# Fitting a nanobody to the strands and loops of a cupin

A binder that meets a β-sheet protein has several kinds of chemistry to satisfy at once. Exposed backbone offers hydrogen bonds, nonpolar side chains offer surface to bury, and polar groups give up water whenever they are covered. Here the target is a cupin domain-containing protein from a Gemmatimonadota bacterium, and the binder is a nanobody. All structures and binding effects below are model predictions, and experiments might show otherwise.

Target sequence: MDHPISTPQHLAKLVDYQDGSVVSRVLFRGPGGTITLFAFAEGQGLSEHTNPNDAVVQILDGEVSIRIAETIHHVEEGGVLHLPPSVPHALLEGAPFKMLLTLLKVPPRED

Starting nanobody: QVQLQESGGGLVQAGGSLRLSCTVSGRSIDDLVIGWFRQAAGKGREFVAAMNVELGFPYHTDSVKGRFTISKDSAKNTMYLQMNSLKPEDTAVYYCAHGDPSANWGRASSYYNWGQGTQVTVSS

Predicted structure:
């Protein structure tokens, strides 16, 4: 596919689960941010990390528990959750899920 | 042309720590997925950890979670693997590699360029 979102698409169908793996597919990249699609197989997650930018997670298939600081949020299919900048967060292991991640970049600072 | 150079391997006693470095030339790590793999004598190459560097998303195989941490220094264009609580079964040649952000992060076939490897030996 030359450009995955140049025509209307069914978002969850653009990525497939692969056993024992995390698979990603970049749908759009530009100076203001990225839109990346993920498929997490059963038992897969992301350990705790931070990002200086805002991120928005939308769950397209399955469900996931996301820890933000000390709070665990259970996000079902169709759910959306904001990941605040510089706050530690993790995607907890469990059942398979697909998510859309939108990263919103802060413009470069001028000297 | 992208080149990757590992360093920081060596001999360490069980329970000890090492930090591996992977310095990348020819391209910013911020555009890459960087992975660490290892190969013990007589065994196949095993996934250890990876990071989508732009997103800051770290992914670790189960056997190293809580002991190994992948991190970055974008100013030095370098990735690190901090290895704590080392065990004899961690003995291997460790390789770093880079792949496309559209990738299967745990599979070696998703990575295009590989370093030459650095030996880590953990004695009992």
């Amino acid at each position: 596919m030359d450009h995955p979102i140049s025509t209307p698409q069914h978002l969850a169908k653009l990525v497939d689960y692969q056993d024992g793996s995390v698979v990603s597919r970049v749908l759009f990249r530009g100076p203001g941010g990225t839109i990346t699609l993920f498929a997490f197989a059963e038992g897969q997650g992301l350990s705790e990390h931070t990002n200086p930018n805002d991120a928005v997670v939308q769950i397209l298939d399955g469900e996931v528990s996301i820890r933000i600081a000390e709070t665990i949020h259970h996000v079902e299919e169709g759910g959306v959750l904001h990941l605040p900048p510089s706050v530690p967060h993790a995607l907890l292991e469990g059942a398979p899920f697909k998510m859309l991640l939108t990263l919103l970049k802060v413009p470069p600072r001028e000297d | 042309q992208v080149q990757l150079q590992e360093s920081g391997g060596g001999l360490v006693q069980a329970g000890g720590s090492l930090r591996l470095s992977c310095t990348v030339s020819g391209r910013s790590i911020d555009d890459l997925v960087i992975g660490w793999f290892r190969q013990a004598a007589g065994k196949g190459r095993e996934f250890v950890a990876a990071m989508n560097v732009e997103l800051g998303f770290p992914y670790h195989t189960d056997s190293v979670k809580g002991r190994f941490t992948i991190s970055k220094d974008s100013a030095k264009n370098t990735m690190y693997l901090q290895m704590n609580s080392l065990k004899p079964e961690d003995t291997a040649v460790y390789y770093c590699a880079h792949g496309d952000p559209s990738a299967n992060w745990g599979r070696a076939s998703s990575y295009y360029n590989w370093g030459q490897g650095t030996q880590v030996t953990v004695s009992s």

Residues are numbered sequentially along each chain, not by an antibody scheme. Each step makes replacements in the running best, the leading design so far, and is compared with it.

## The nonpolar patch

The first step, L55F, alters CDR2. The binder's Leu55 rests on the target's Phe38, Leu101 and Leu103, and its backbone hydrogen-bonds to the target's Asn51. The replacement leaves the predicted hold on the target looser. No reliable pose emerges, so new contacts cannot be assigned. Phenylalanine is nonpolar too, but its broad, rigid ring may not fit where the branched leucine does.

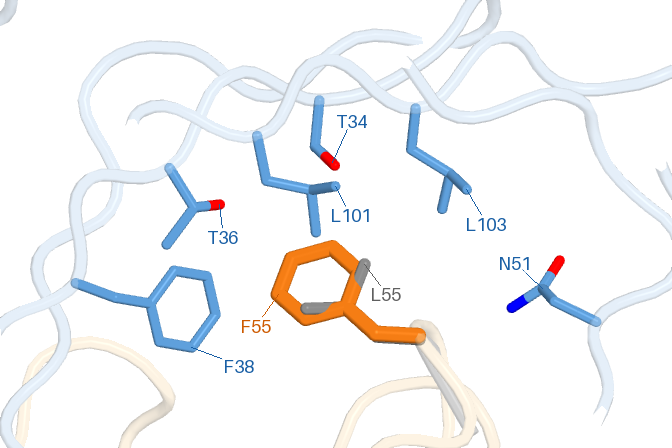
L55F is shown with the old side chain in gray, the new one in orange, and target residues including Phe38, Leu101 and Leu103 in blue. Here and below, any dashes link polar atoms that lie close in one sampled model; the text counts only contacts that most of the models share.

F57M+W105I exchanges two aromatic residues of the binder. Phe57 in CDR2 lies against the target's Phe38, Leu46, His49, Met99 and Leu101. Trp105 in CDR3 touches the target's Ser24 and Phe38, hydrogen-bonds to Ser24, and pairs its backbone with that of Val22. The computed verdict on binding is unfavorable. Again the pose is uncertain. Greasy side chains alone may not substitute for these flat rings, although the pair cannot be separated.

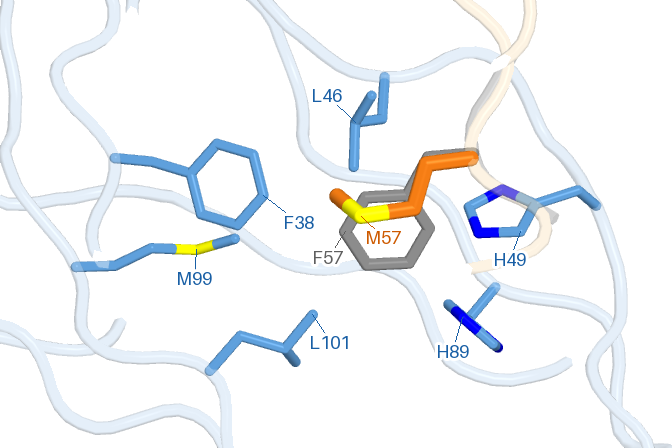
F57M is shown among the target's Phe38, Leu46, His49, Met99 and Leu101.

## CDR3 and its surroundings

S110D places a carboxylate at a CDR3 position where serine makes no lasting contact with the target. The variant is predicted to associate far more readily and becomes the running best. Asp110 has no steady partner either, but contacts shift elsewhere. The binder's Asp31 gains contact with the target's Arg29, and its Tyr59 and Gly106 with Ser21, while hydrogen bonds from His60 to the target's Ser47 and from Asn104 to Gln18 drop out. An indirect effect on loop shape is possible, but the contacts do not establish a cause.

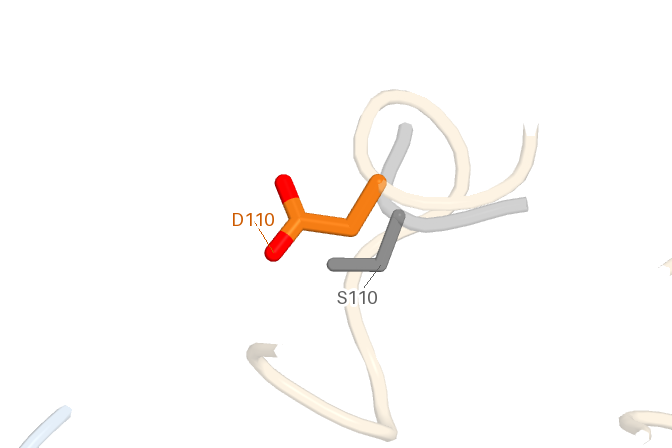
S110D is shown with no target residue near enough to draw.

G106S+Y112E also lies in CDR3. Gly106 hydrogen-bonds through its backbone to the target's Ser21, while Tyr112 has no steady partner. Predicted affinity goes up, and both replacements are carried forward. Ser106 bonds to the target's Ser21, Glu112 stays clear, and the binder's Lys65 loses its packing against the target's Glu93. Serine adds a hydroxyl and is less flexible than glycine, which may suit this polar loop, but Glu112 could equally be responsible.

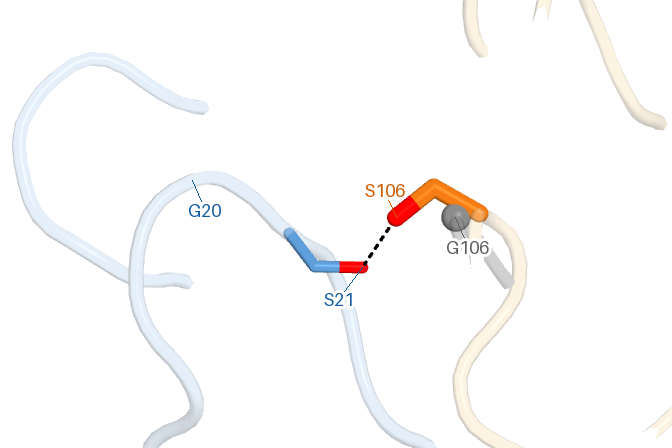
G106S is shown beside the target's Gly20 and Ser21.

## The sheet face and its polar rim

L55H+Y59L changes the binder's Leu55, on the nonpolar patch, and Tyr59 in CDR2. The tyrosine lies along the target's Ser21, Val22 and Gln44, hydrogen-bonding to Gln44 and the Gly20 backbone. Modelled binding is judged far worse. His55 keeps the target's Phe38 and Leu101 but loses Leu103, and its backbone bond moves from Asn51 to His49. Leu59 retains the packing without the hydrogen bonds. A polar ring on the patch and the loss of an aromatic ring at the rim are both plausible costs.

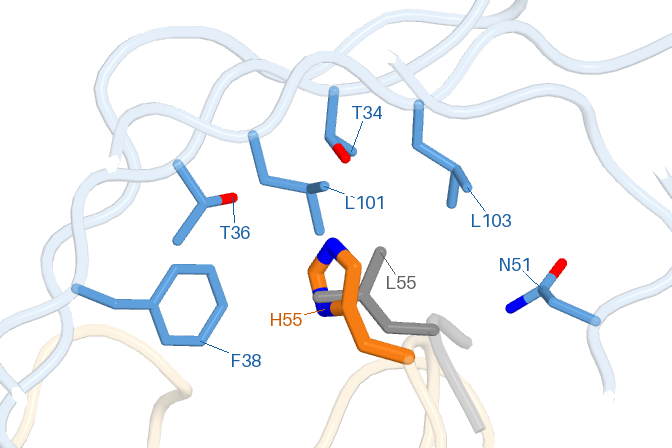
L55H is shown near the target's Phe38, Asn51, Leu101 and Leu103.

In D31Q+N104W, the binder's Asp31 in CDR1 starts with a salt bridge to the target's Arg29. Asn104 in CDR3 hydrogen-bonds to the target's Gln18 and Ser21 and touches Val23. The pair is likely detrimental to binding. Gln31 merely touches the arginine, and Trp104 covers the same neighbors but loses the Gln18 bond. The added bulk apparently does not repay two lost polar interactions.

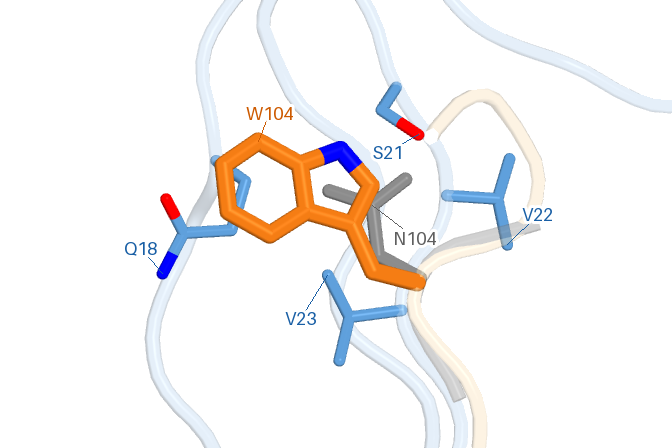
N104W is shown with the target's Gln18, Ser21, Val22 and Val23.

D30G+S106Y replaces the binder's Asp30, which only grazes the target's Arg29, and Ser106, the partner of the target's Ser21. The modelled grip loosens. Gly30 has no steady contact, while Tyr106 lies on the target's Ser21 and Val22 and bonds to Gln44. Meanwhile the binder's Tyr59 loses the target's Gly20 and Ser21, and Trp105 loses its packing on Val22. The new ring may be crowding out its neighbors.

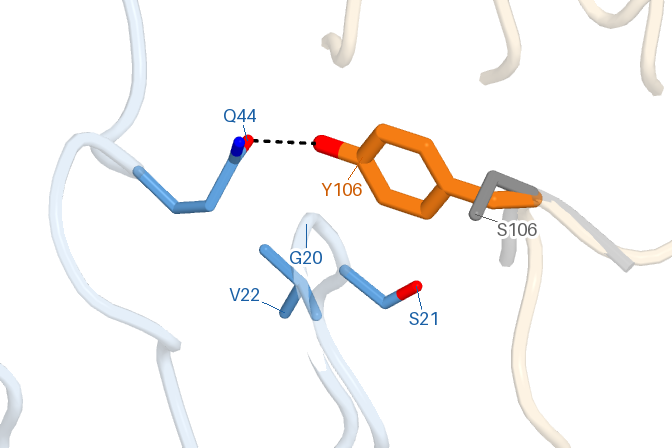
S106Y is shown beside the target's Ser21, Val22 and Gln44.

D31S+F57N changes the binder's salt-bridging Asp31 and the Phe57 ring that spans the nonpolar patch. Its predicted effect on binding is unfavorable. Ser31 lets go of the target's Arg29, and Asn57 reaches only Leu46 and His49. The binder's Pro58 and His60 gain hydrogen bonds to the target's Ser47, but these seem insufficient to offset the lost ion pair and nonpolar burial.

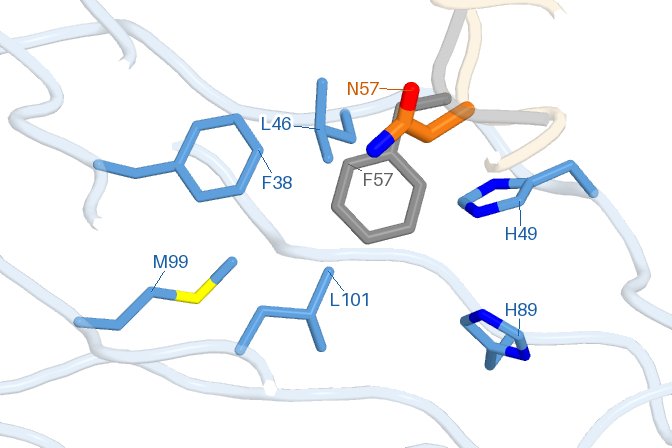
F57N is shown among the target's Phe38, Leu46, His49, Met99 and Leu101.

N104Q lengthens by one methylene the binder's amide that bonds to the target's Gln18 and Ser21. This variant is expected to associate less readily than the running best. Gln104 keeps the Ser21 bond but, like tryptophan, loses the one to Gln18, while the binder's Asp31 gains a backbone bond to the target's Arg29. Hydrogen bonds depend on distance and angle, and asparagine probably has the length to serve both partners.

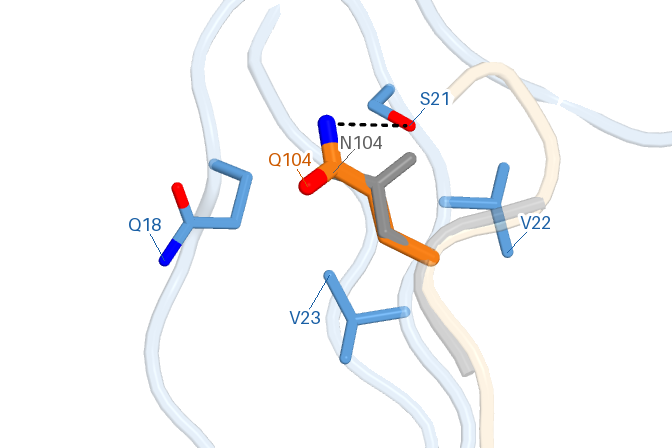
N104Q is shown with the target's Gln18, Ser21 and Val23.

L55E+S106G puts a charge in place of the binder's Leu55 on the nonpolar patch and returns Ser106, beside the target's Ser21, to glycine. Computed affinity falls sharply. Glu55 hydrogen-bonds to the target's Thr34 and Thr36 and still touches Leu101, but leaves Phe38 and Leu103. Gly106 bonds to Ser21 through its backbone. Stripping water from a carboxylate is costly, and two threonines may not compensate, though the reversion could contribute.

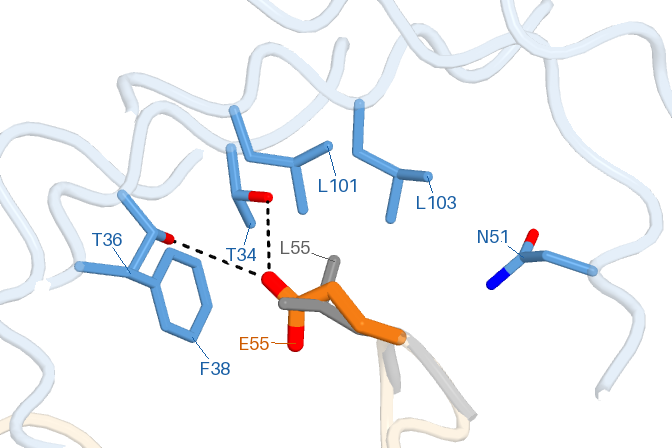
L55E is shown near the target's Thr34, Thr36, Phe38, Leu101 and Leu103.

## The strand edge and the aromatic contacts

S102D alters a CDR3 serine that hydrogen-bonds to the backbone of the target's Val26. Predicted binding is judged worse. Asp102 keeps that bond and touches the target's Arg25 without forming a salt bridge, while the binder's Tyr59 loses contact with the target's Ser21. The charge may be partly buried without a proper partner, but the contacts give no clear explanation.

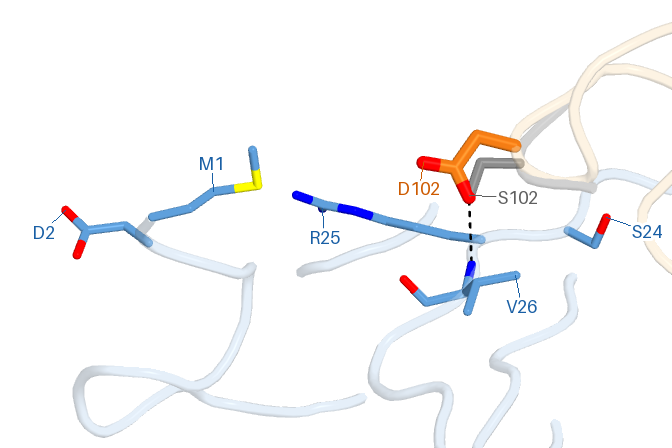
S102D is shown beside the target's Ser24, Arg25 and Val26.

F57K+R107H replaces the binder's Phe57 on the nonpolar patch and Arg107 in CDR3, which hydrogen-bonds to the target's Gln18. The pair is likely to be highly detrimental to binding. The complex cannot be placed with confidence. Lysine would bring a charge among mostly nonpolar side chains, and histidine has less reach than arginine, so either could be at fault.

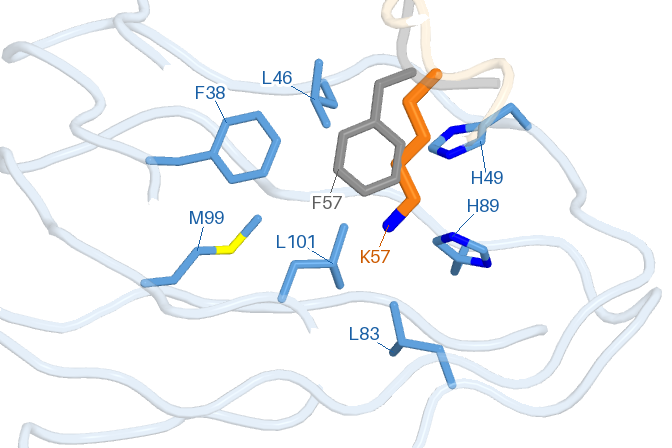
F57K is shown among target residues including Phe38, Leu46, Met99 and Leu101.

F57Q+W105S substitutes polar residues for the two binder rings that share the target's Phe38. The predicted hold becomes much looser, and no dependable pose is found. Removing both rings probably leaves too little nonpolar surface to cover the sheet.

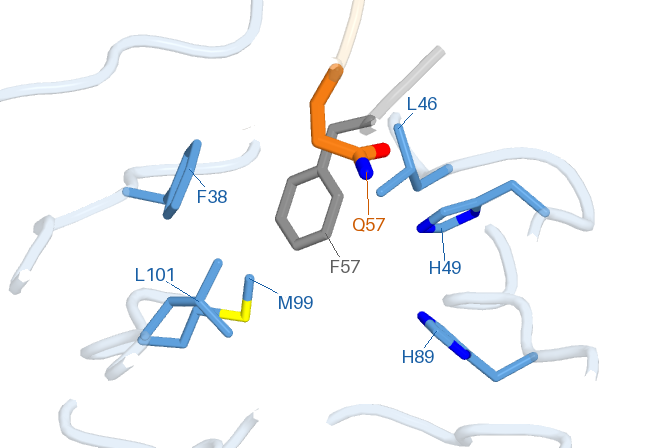
F57Q is shown with the target's Phe38, Leu46, His49, Met99 and Leu101.

## The CDR2 loop and the flanks of the site

L55G+P58M removes the side chain of the binder's Leu55 from the patch and replaces Pro58, which rests on the target's His49. The computed verdict is strongly unfavorable. Gly55 only brushes His49, and Met58 finds no steady partner. The binder's Phe57 also loses the target's Met99 and Leu101, and Glu54 its packing on Lys105. Adding a glycine while removing a proline may slacken the whole loop.

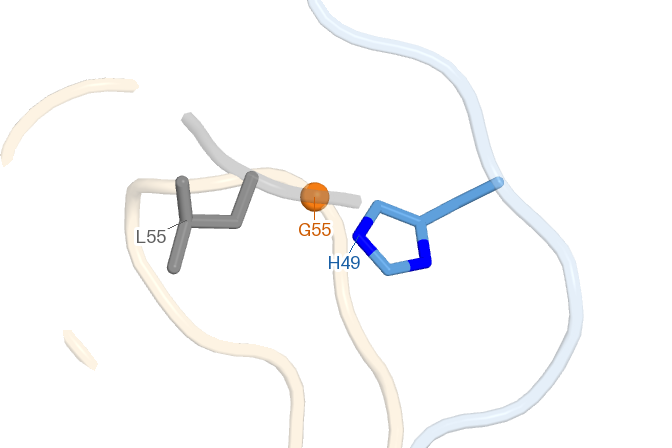
L55G is shown near the target's His49, with the old binder laid onto the new pose.

G56R+P101Y enlarges two binder residues. Gly56 in CDR2 skims the target's His49 and Asn51, while Pro101 in CDR3 touches the target's Val26 and makes a backbone bond to Ser24. The variant is predicted to associate less readily. Arg56 contacts the target's Asn51 and Pro52, and Tyr101 keeps the proline's contacts and adds Arg29. These gains do not explain the outcome, though glycine and proline may be needed to shape their loops.

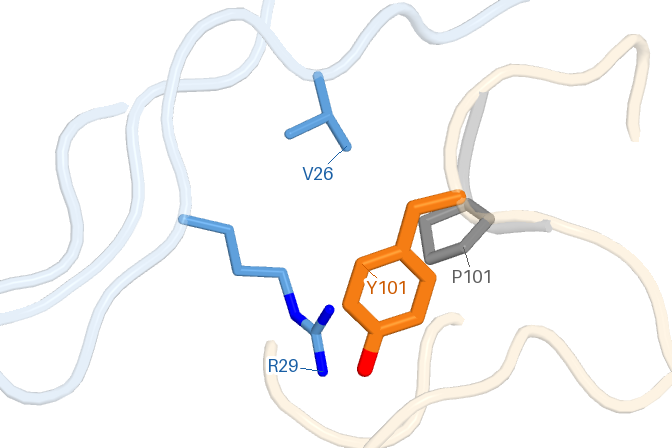
P101Y is shown beside the target's Val26 and Arg29.

Y59F+G99A removes the hydroxyl from the binder's Tyr59, which bonds to the target's Gly20 and Gln44, and adds a methyl at Gly99, a CDR3 residue with no steady target contact. Predicted affinity goes up, and the pair joins the running best. Phe59 still lies on the target's Ser21, Val22 and Gln44 without the hydrogen bonds, and Ala99 stays clear. A like-charge approach between the binder's Asp62 and the target's Glu93 disappears, as it did with L55H+Y59L, so that relief is not sufficient by itself. The ring may matter more than its hydroxyl, or alanine may steady CDR3.

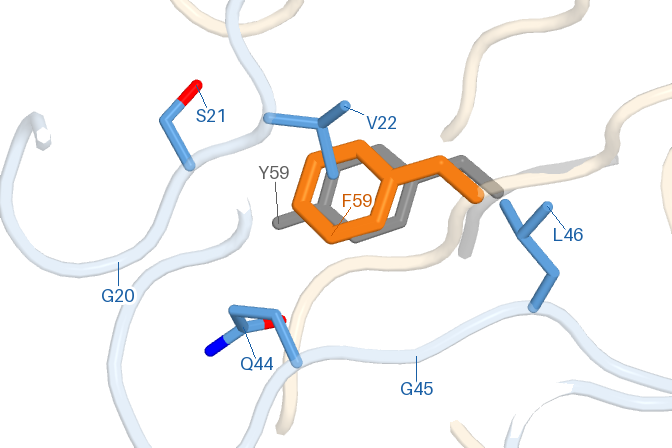
Y59F is shown with the target's Gly20, Ser21, Val22 and Gln44.

E54Y+A103Y introduces two tyrosines. The binder's Glu54 in CDR2 forms salt bridges with the target's Arg29 and Lys105 and a backbone bond to Asn51, while Ala103 in CDR3 pairs backbones with the target's Ser24. Modelled binding is judged far worse. Tyr103 preserves that pairing, but Tyr54 only leans on the target's Arg29 and Thr34, and the Asp62 approach to the target's Glu93 returns. Losing both salt bridges is the most evident likely cost.

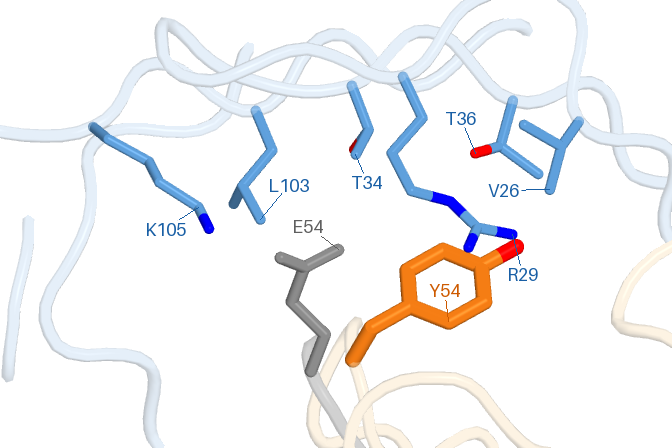
E54Y is shown near the target's Arg29, Thr34 and Lys105.

S102H+W105N changes the binder's Ser102, bonded to the target's Val26 backbone, and Trp105, which covers the target's Val22, Ser24 and Phe38. The pair is expected to harm binding greatly. His102 keeps its bond and adds packing on Val26, but Asn105 retains only the backbone pairing with Val22. The binder's Phe59 shifts from the target's Ser21 and Gln44 to Phe40 and Leu46. The indole probably both buries surface and positions its neighbors.

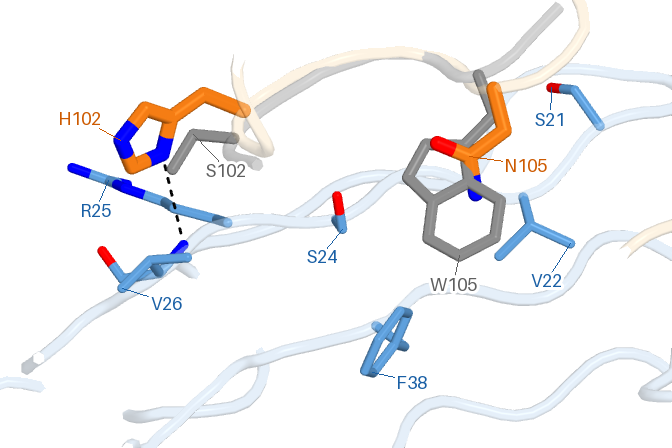
W105N+S102H is shown along the target's Val22, Ser24, Val26 and Phe38.

## What the predictions favor

The best design overall carries Y59F+G99A+G106S+S110D+Y112E. It is predicted to bind far better than the starting nanobody, and its interface is modelled with confidence.

Final nanobody: QVQLQESGGGLVQAGGSLRLSCTVSGRSIDDLVIGWFRQAAGKGREFVAAMNVELGFPFHTDSVKGRFTISKDSAKNTMYLQMNSLKPEDTAVYYCAHADPSANWSRASDYENWGQGTQVTVSS

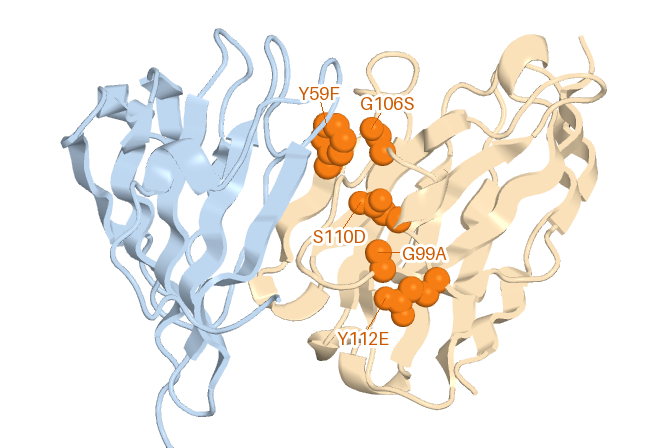
The final complex is shown with the target in pale blue, the binder in pale orange, and side chains that differ from the start as orange spheres.

The predictions favor a closely fitted nonpolar core, with the binder's Leu55, Phe57 and Trp105 gathered around the target's Phe38. Position 55 suits leucine over a larger ring, and every variant with a polar, charged or absent side chain there fares poorly. Positions 57 and 105 appear to need their aromatic rings, although both are tested only in paired replacements.

Around that core, the models favor acidic binder residues at 31 and 54, facing the target's Arg29 and, for Glu54, Lys105. CDR3 follows the target strand through backbone hydrogen bonds, with compact, neutral polar side chains at 102, 104 and 106. Phenylalanine serves at 59, and the glycine at 56 and prolines at 58 and 101 are safest kept.

Away from direct contact, the predictions favor Asp110, the only gain traced to a single replacement, while Ala99 and Glu112 share credit with their partners. They argue against charge on the nonpolar patch, against giving up the salt bridges, and against adding bulk at the rim merely to touch more of the target.